# Tuning a minibinder against HypA, replacement by replacement

The surface covered by this 92-residue minibinder included a largely hydrophobic face of the target's N-terminal helix and a neighboring stretch of loops and strands bearing aromatic and charged side chains. The target was hydrogenase maturation factor HypA from Bacteroidota.

Target sequence: MHELSIALGIVKIAEDETAKAKAEKVTKIELEIGVLAGIEIDSLNFVWSSAVENTVLENAEKEILIIDGIGKCIDCDTEFAMENIYDCCPNCGSNFKGILKGKELKVKTLEVI

Starting binder sequence: GSRIVARYLVLLINLNRDEILEEEIFSRDEDARRTARRYYKEVSARYRGKNPKGEPLRVAGREYKPQDIDLHIRLDNGYAVAVIREFVLELQ

Computed backbone of the complex, before any changes:
């Protein structure tokens, strides 16, 4: 998924929520993004100003809350920290794990006026 | 309201024939991963295979970017199993 497309989706969410609150602008947006979500934060930051120009988010403070990765091995039930989606179980080497945390892509809060 | 949600595409692939053998879509990561494990077991591979980290997956005229690939296990016998994640904007 392209980071610009993600930013534009966030803009749409912010516009919809701002309209529902009968507000005109967003002053702060908090995003939760997991380390395993496949989103390059530097790339998202690079496209952000262009994506939000002339939108309710144009002058909003942006905060990104990074959520660490935690997996649970399906084969041996070991829970382990994950930095990459491809990390294997450190106990048994299995590639098959459930992801308990780290796949988030979410607008956590919007502050509006 | 609108929200961003994930969809998970699970593939069983014959790389030697450039062919998708099985394909299923799930809304939950756990279901996708269990199905991927089932596909893996169906091809009778005991070798864990190489995880082609950082490489796109190309099969049957499709291309999936590395950042969208949650799992890609390539086996010496020419089969592969993949889980592809797509973020989708759901509108109200």
């Amino acid at each position: 998924m392209h980071e610009l497309s993600i930013a534009l989706g966030i803009v749409k969410i912010a516009e919809d929520e701002t309209a529902k609150a009968k507000a005109e602008k967003v002053t702060k947006i908090e995003l939760e993004i997991g380390v395993l979500a496949g989103i390059e934060i530097d790339s998202l930051n690079f496209v952000w100003s262009s994506a939000v120009e002339n939108t309710v988010l144009e002058n909003a403070e942006k905060e990104i809350l990074i959520i660490d990765g935690i997996g649970k091995c399906i084969d041996c039930d070991t829970e382990f920290a994950m930095e990459n989606i491809y990390d294997c179980c450190p106990n048994c080497g299995s590639n098959f794990k459930g992801i308990l945390k780290g796949k988030e892509l979410k607008v956590k809060t919007l502050e509006v006026i | 309201g609108s929200r961003i949600v994930a969809r998970y595409l699970v593939l069983l692939i014959n790389l030697n024939r450039d062919e998708i053998l099985e394909e299923e879509i799930f809304s939950r990561d756990e279901d996708a991963r269990r199905t991927a494990r089932r596909y893996y077991k169906e091809v009778s591979a005991r070798y864990r295979g190489k995880n082609p980290k950082g490489e796109p997956l190309r099969v049957a005229g499709r291309e999936y970017k590395p950042q969208d690939i949650d799992l890609h296990i390539r086996l010496d016998n020419g089969y592969a199993v993949a889980v592809i994640r797509e973020f989708v904007l759901e509108l109200q």

All structures and binding outcomes described here were predicted computationally, not measured. Each trial modified the best design so far, called the current lead, and was compared with it. Target residues are labeled as such, and all other residues belong to the binder.

## Trial 1: p.Ile4Phe

The p.Ile4Phe change was predicted to help binding. On the binder's first strand, Ile4 had rested against target Ile13 and Leu105. Phenylalanine kept both and also reached target Ile6, Gly9 and Ile10, although Asn51 lost its contact with target Tyr86.

Glycine has no side chain and can leave a hollow on a helix face, which the larger ring probably filled. This variant became the current lead.

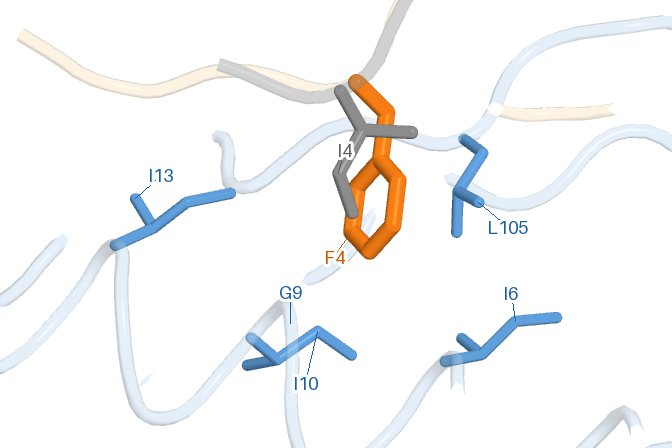
The p.Ile4Phe site, with the old side chain in gray, the new one in orange, and target Ile6, Gly9, Ile10, Ile13 and Leu105 in blue. Only one of the repeated predictions is pictured each time, with dashes for its possible hydrogen bonds; the text follows the consensus of the predictions, so the two can differ.

## Trial 2: p.Arg33Tyr/p.Tyr40Trp

Taken together, p.Arg33Tyr/p.Tyr40Trp appeared to favor binding strongly in the prediction. Both positions lay on the binder's first helix. Arg33 had pressed against target Lys97, another positive residue, whereas Tyr33 touched both target Lys97 and Phe96. Trp40 kept its predecessor's contact with target Phe96, and Ala36 joined in.

Relief of charge repulsion and fuller enclosure of the target's ring are both plausible reasons, but neither replacement was tested alone. Both were carried forward.

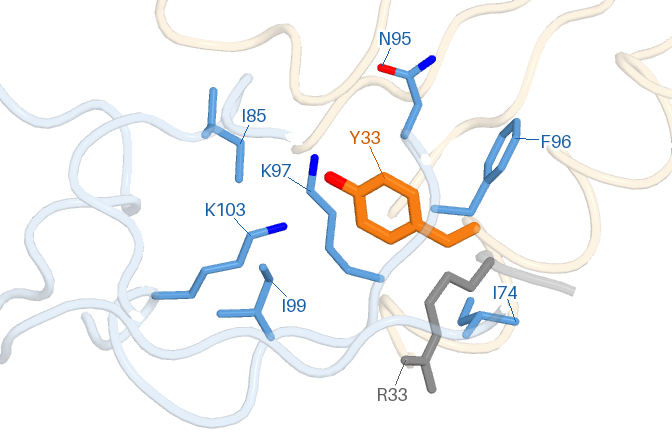
The p.Arg33Tyr site, with nearby target residues including Phe96, Lys97 and Lys103.

## Trial 3: p.Phe4Arg/p.Asp70Ser

Where p.Phe4Arg/p.Asp70Ser was made, predicted affinity fell sharply. In the current lead, Phe4 occupied the hydrophobic helix face, while Asp70, on the fifth strand, touched target Ile85 and formed a salt bridge with target Lys103.

The variant could not be placed reliably, so its contacts were unknown. Putting a charge among hydrocarbon side chains was probably costly, though losing Asp70 may have contributed. Neither replacement was kept.

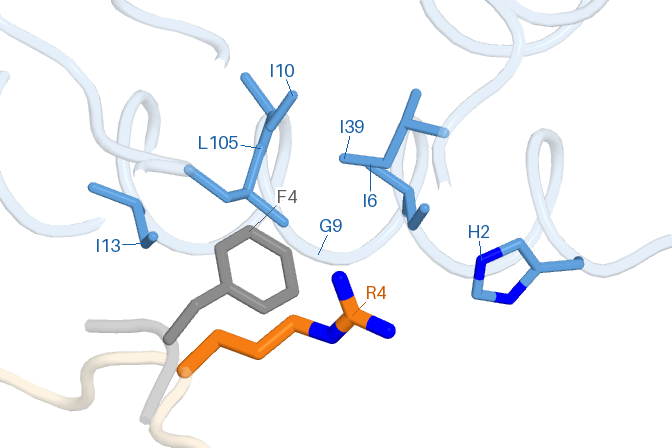
The p.Phe4Arg site, with target residues including Ile6, Gly9, Ile10, Ile13 and Leu105.

## Trial 4: p.Phe4Ile/p.Tyr8Gln

The p.Phe4Ile/p.Tyr8Gln change hurt predicted binding. The restored isoleucine touched target Gly9, Ile13 and Leu105 but fell short of target Ile6 and Ile10. Along the same strand, position 8 only grazed target Lys103 with either side chain.

New contacts elsewhere, including Phe87 with target Ile39, did not compensate. Read alongside trial 1, this suggested that the ring's reach mattered. The current lead stayed.

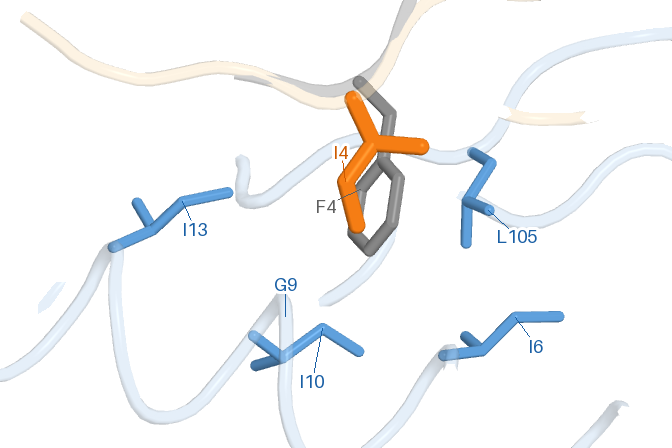
The p.Phe4Ile replacement beside target Ile6, Gly9, Ile10, Ile13 and Leu105.

## Trial 5: p.Asp29Leu

Taken on its own, p.Asp29Leu appeared to disfavor modelled binding heavily. Asp29, on the first helix, had touched target Ile99, hydrogen-bonded to its backbone and formed a salt bridge with target Lys103. Leucine lay against both residues but could make neither polar interaction.

The site therefore seemed to need a polar partner, and a new hydrogen bond from Gln67 to target Glu3 was no substitute. Asp29 was retained.

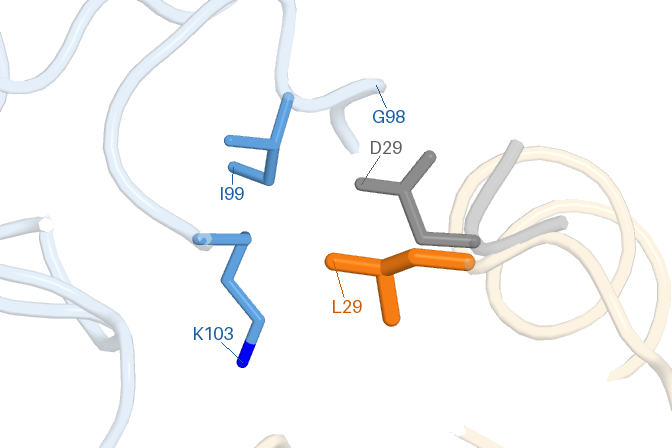
The p.Asp29Leu replacement beside target Gly98, Ile99 and Lys103.

## Trial 6: p.Glu63Val/p.Asp76Glu

With p.Glu63Val/p.Asp76Glu, computed affinity was essentially preserved. Neither position 63, on the fourth strand, nor position 76, in a loop, engaged the target consistently before or after.

Elsewhere, Asp70 lost its salt bridge to target Lys103, while Arg85 lost both a hydrogen bond to the backbone of target Ala37 and its unfavorable closeness to that lysine. These shifts may have been minor or may have offset each other. The pair was not adopted.

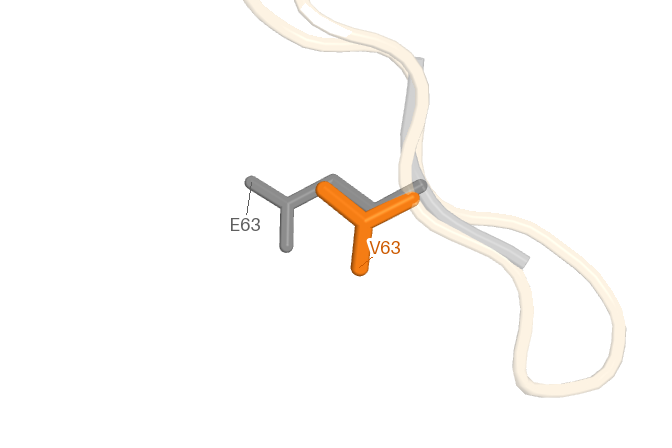
The p.Glu63Val site, with no target residue near enough to draw.

## Trial 7: p.Ile69Arg/p.Leu89Pro

The p.Ile69Arg/p.Leu89Pro change was predicted to hurt binding severely. Loop residue Ile69 had only brushed target Ile85, while Leu89, on the sixth strand, had leaned on target Lys12 and Ile13. No dependable bound arrangement emerged for the variant.

Proline lacks a backbone amide hydrogen and often disrupts strands, which offers one explanation, but the new arginine could not be excluded. Both were discarded.

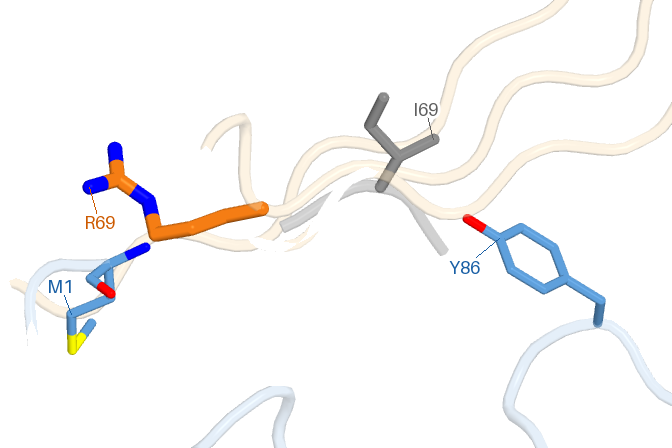
The p.Ile69Arg site, with the variant overlaid on the earlier design's pose near target Met1 and Tyr86.

## Trial 8: p.Ser2Ala

By itself, p.Ser2Ala appeared binding-neutral in the prediction. Ser2, in the N-terminal loop, had hydrogen-bonded to target Asp16, whereas alanine merely skimmed target Lys12, Ile13 and Asp16. The shifts at Asp70 and Arg85 seen in trial 6 recurred.

A hydrogen bond near a chain end may be worth little, since water can readily replace it. The current lead kept Ser2.

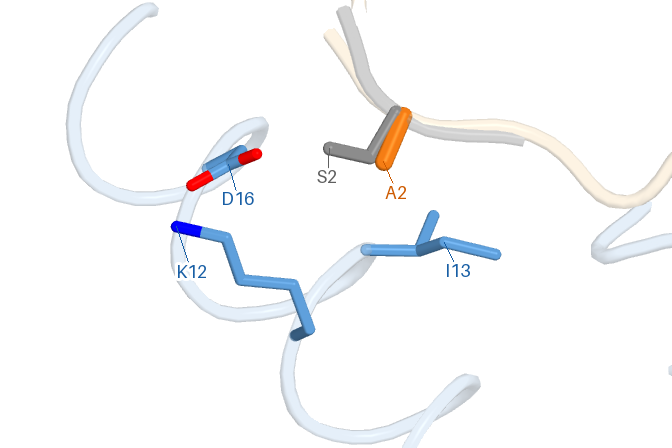
The p.Ser2Ala replacement beside target Lys12, Ile13 and Asp16.

## Trial 9: p.Ile73Ser

Where p.Ile73Ser was made, expected affinity dropped. Ile73, on the fifth strand, had nestled against target Asn95 and Phe96. Serine exchanged that packing for a hydrogen bond to target Asn95, and Asp29 also lost its packing against target Ile99.

A small polar group apparently could not repay the loss of hydrophobic cover around the target's ring. Isoleucine stayed.

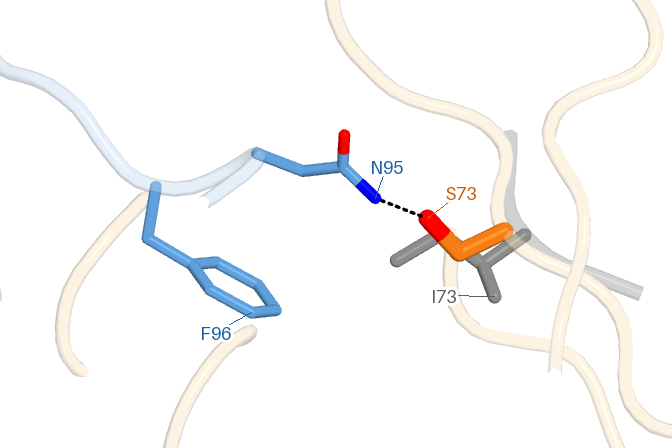
The p.Ile73Ser replacement beside target Asn95 and Phe96.

## Trial 10: p.Glu30Lys/p.Ile69Val

The p.Glu30Lys/p.Ile69Val change was about neutral for predicted binding. Glu30, on the first helix, had scarcely reached target Ile74 and Gly98, and lysine settled more firmly against that isoleucine. Val69 stayed in only glancing contact with target Ile85, while Lys50 gained a hydrogen bond to the backbone of target Tyr86.

The added contacts brought no evident benefit, and the current lead was unchanged.

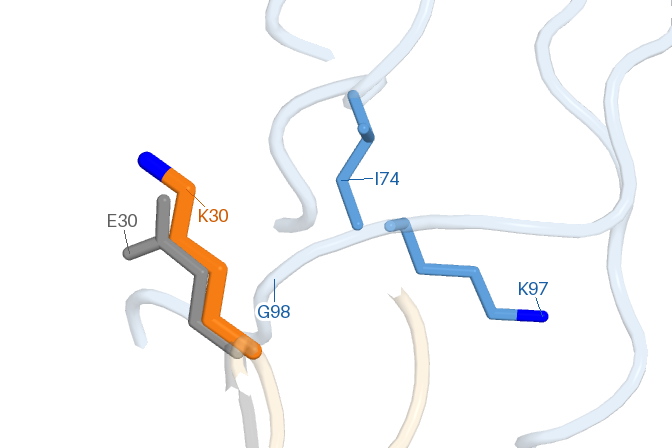
The p.Glu30Lys replacement beside target Ile74, Lys97 and Gly98.

## Trial 11: p.Gly1Val/p.Arg37Tyr

As a pair, p.Gly1Val/p.Arg37Tyr appeared to disfavor computed binding strongly. Val1 made fuller contact with target Glu17 than glycine had. On the first helix, Tyr37 still touched target Phe96, but replaced arginine's salt bridge to target Asp75 with a hydrogen bond and packing. Tyr33 lost contact with target Phe96, while Tyr47 gained a hydrogen bond to target Asn95.

The lost charge pair and disturbed aromatic packing were plausible causes, although the replacements were not separated. Neither was kept.

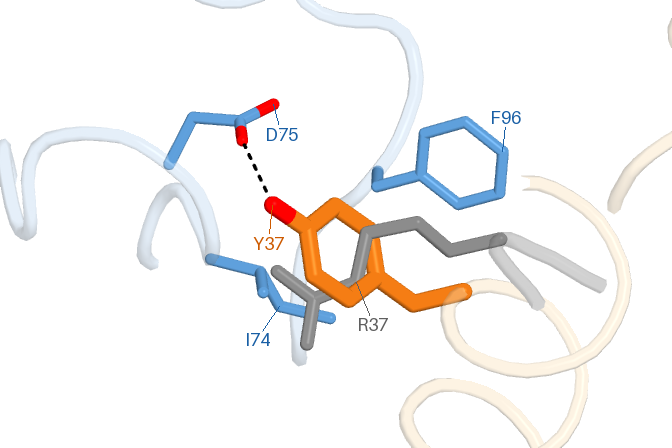
The p.Arg37Tyr replacement beside target Ile74, Asp75 and Phe96.

## Trial 12: p.Leu71Ile

With p.Leu71Ile, modelled affinity declined. On the fifth strand, leucine had touched target Asn95 and Phe96, but isoleucine reached only the latter. Tyr33 shifted from target Phe96 to target Gly98 and Ile99, and Asp29 lost its hydrogen bond and packing with target Ile99.

Moving the side chain's branch closer to the backbone seemed to unsettle its neighbors, despite a new hydrogen bond from Tyr8 to target Lys103. Leu71 remained.

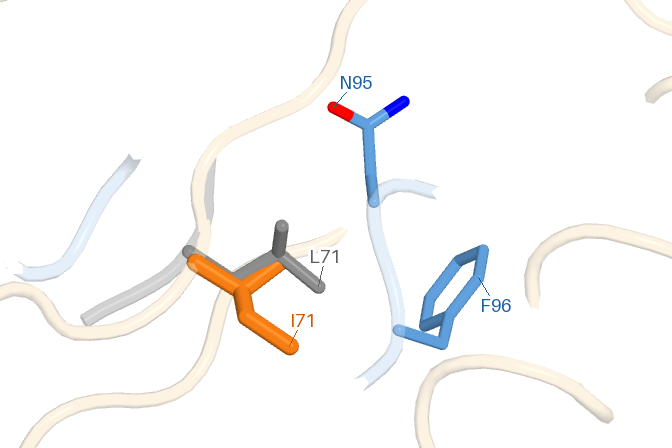
The p.Leu71Ile replacement beside target Asn95 and Phe96.

## Trial 13: p.Glu30Lys/p.Arg34Asn

The p.Glu30Lys/p.Arg34Asn change was expected to hurt binding. Arg34, on the first helix, had lain against target Ile74, which both Asn34 and Lys30 hardly reached. Asp70 also lost its salt bridge.

Because Lys30 had been tolerated in trial 10, albeit with another partner, shortening residue 34 was the likelier cause. Arginine's long hydrocarbon stem can provide packing that asparagine cannot. The pair was dropped.

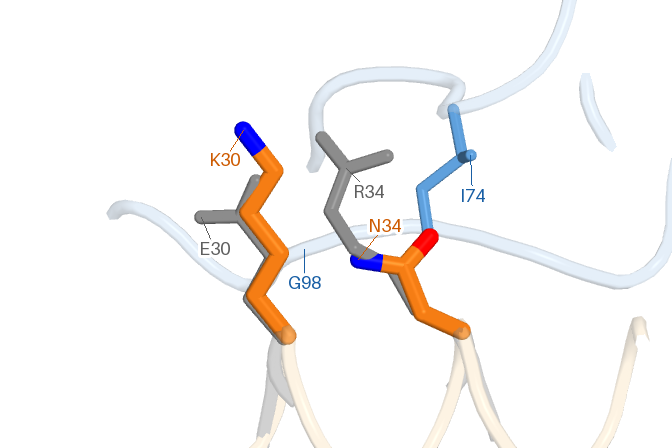
The p.Glu30Lys/p.Arg34Asn replacements beside target Ile74 and Gly98.

## Trial 14: p.Asp29Thr/p.Pro66Trp

Taken together, p.Asp29Thr/p.Pro66Trp appeared neutral for modelled binding. Threonine gave up the salt bridge to target Lys103 but kept the packing and backbone hydrogen bond with target Ile99. In a loop, Trp66 just brushed target Glu40, where proline had made no lasting contact.

The contrast with leucine in trial 5 suggested that the hydrogen bond mattered more than the charge, unless Trp66 masked a loss. The current lead stood.

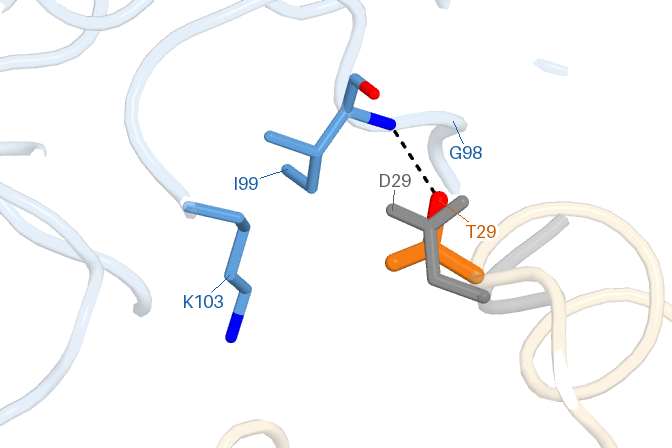
The p.Asp29Thr replacement beside target Gly98, Ile99 and Lys103.

## Trial 15: p.Glu30Val/p.Lys53Tyr

Where p.Glu30Val/p.Lys53Tyr was made, predicted affinity climbed. Val30, like glutamate, only skimmed target Ile74 and Gly98. Loop residue Lys53 had lacked a steady partner in the current lead, whereas tyrosine rested against target Tyr86.

The aromatic pairing may have outweighed the contacts lost by Ala36, Asp70 and Arg85, though valine could also have contributed. Both replacements entered the current lead.

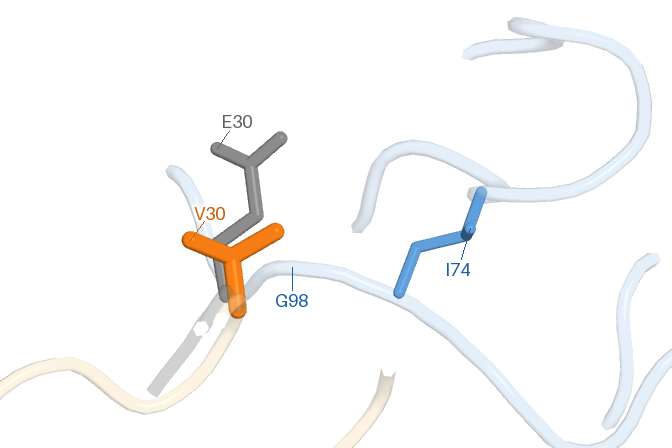
The p.Glu30Val replacement beside target Ile74 and Gly98.

## Trial 16: p.Phe4Lys

The p.Phe4Lys change greatly hurt predicted binding. Lysine held none of the ring's contacts and found no stable alternative. Ser2 lost its hydrogen bond to target Asp16, and Phe87 parted from target Ala37 and Leu105, losses that new contacts at Tyr8 and Ala36 did not offset.

This single replacement supported what trial 3 had suggested: the hydrophobic helix face seemed ill suited to a positive charge. Phe4 stayed.

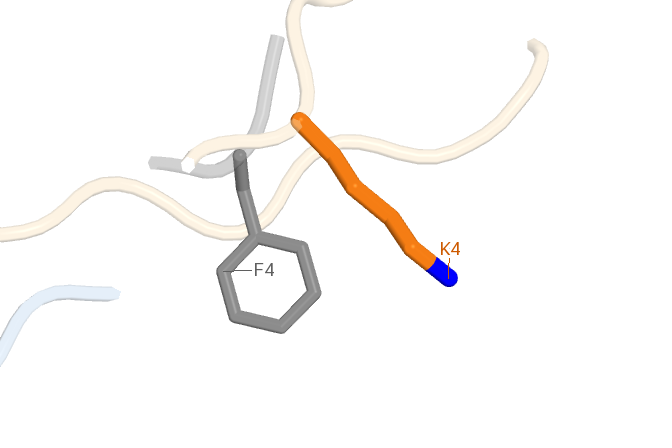
The p.Phe4Lys site, with the old binder overlaid on the new pose and no target residue near enough to draw.

## Trial 17: p.Asp29Gln/p.Trp40Met

In combination, p.Asp29Gln/p.Trp40Met appeared to disfavor computed binding. Gln29 lost the salt bridge but touched target Ile99 and hydrogen-bonded to the backbones of target Lys97 and Ile99. Met40 scarcely reached target Phe96, against which tryptophan had rested. Arg34, Arg37 and Asn51 also lost contacts.

Since position 29 retained backbone bonding, reduced cover of target Phe96 was a reasonable but unconfirmed explanation. Neither replacement was adopted.

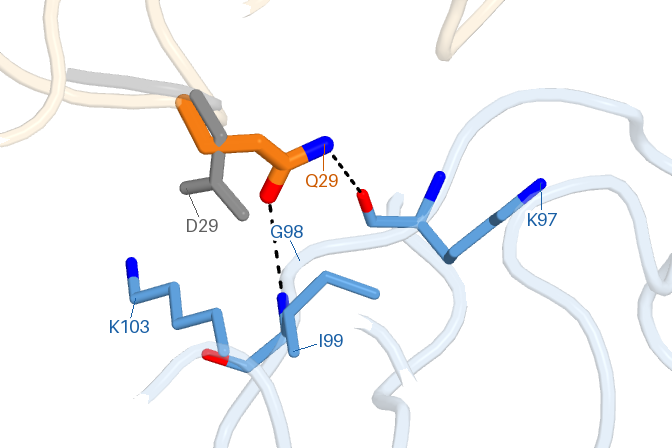
The p.Asp29Gln replacement beside target Lys97, Gly98, Ile99 and Lys103.

## The resulting design

The best design came from trial 15 and carried p.Ile4Phe/p.Glu30Val/p.Arg33Tyr/p.Tyr40Trp/p.Lys53Tyr. It was predicted to bind far better than the starting binder, with a confidently modelled interface.

Final binder sequence: GSRFVARYLVLLINLNRDEILEEEIFSRDVDAYRTARRYWKEVSARYRGKNPYGEPLRVAGREYKPQDIDLHIRLDNGYAVAVIREFVLELQ

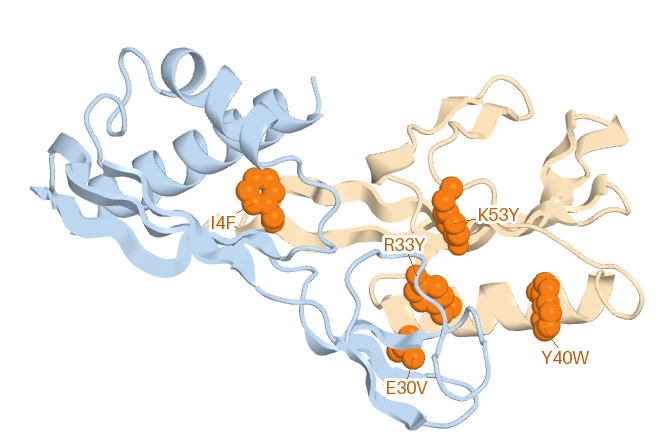
The whole final complex, with the target in pale blue, the binder in pale orange and side chains that differ from the start as orange spheres.

## What HypA wants from a binder

The predictions favored covering two hydrophobic sites. At the target's N-terminal helix, phenylalanine was the best residue tried at position 4, with Phe87 and Leu89 packing nearby. Around target Phe96, they favored the aromatic pair Tyr33 and Trp40, together with aliphatic Leu71 and Ile73.

Around those sites, the preferred designs had a side chain at position 29 that could hydrogen-bond to the backbone of target Ile99, a long Arg34 against target Ile74, and a positive Arg37 facing target Asp75. Tyr53 against target Tyr86 was favored together with Val30. Evidence for positions 30, 33, 34, 37, 40 and 53 came only from paired replacements.

The predictions argued against a positive charge or smaller side chain at position 4, leucine at 29, isoleucine at 71, serine at 73 and, less certainly, proline in the sixth strand. They gave no reason to trade packing at either hydrophobic site for an extra hydrogen bond.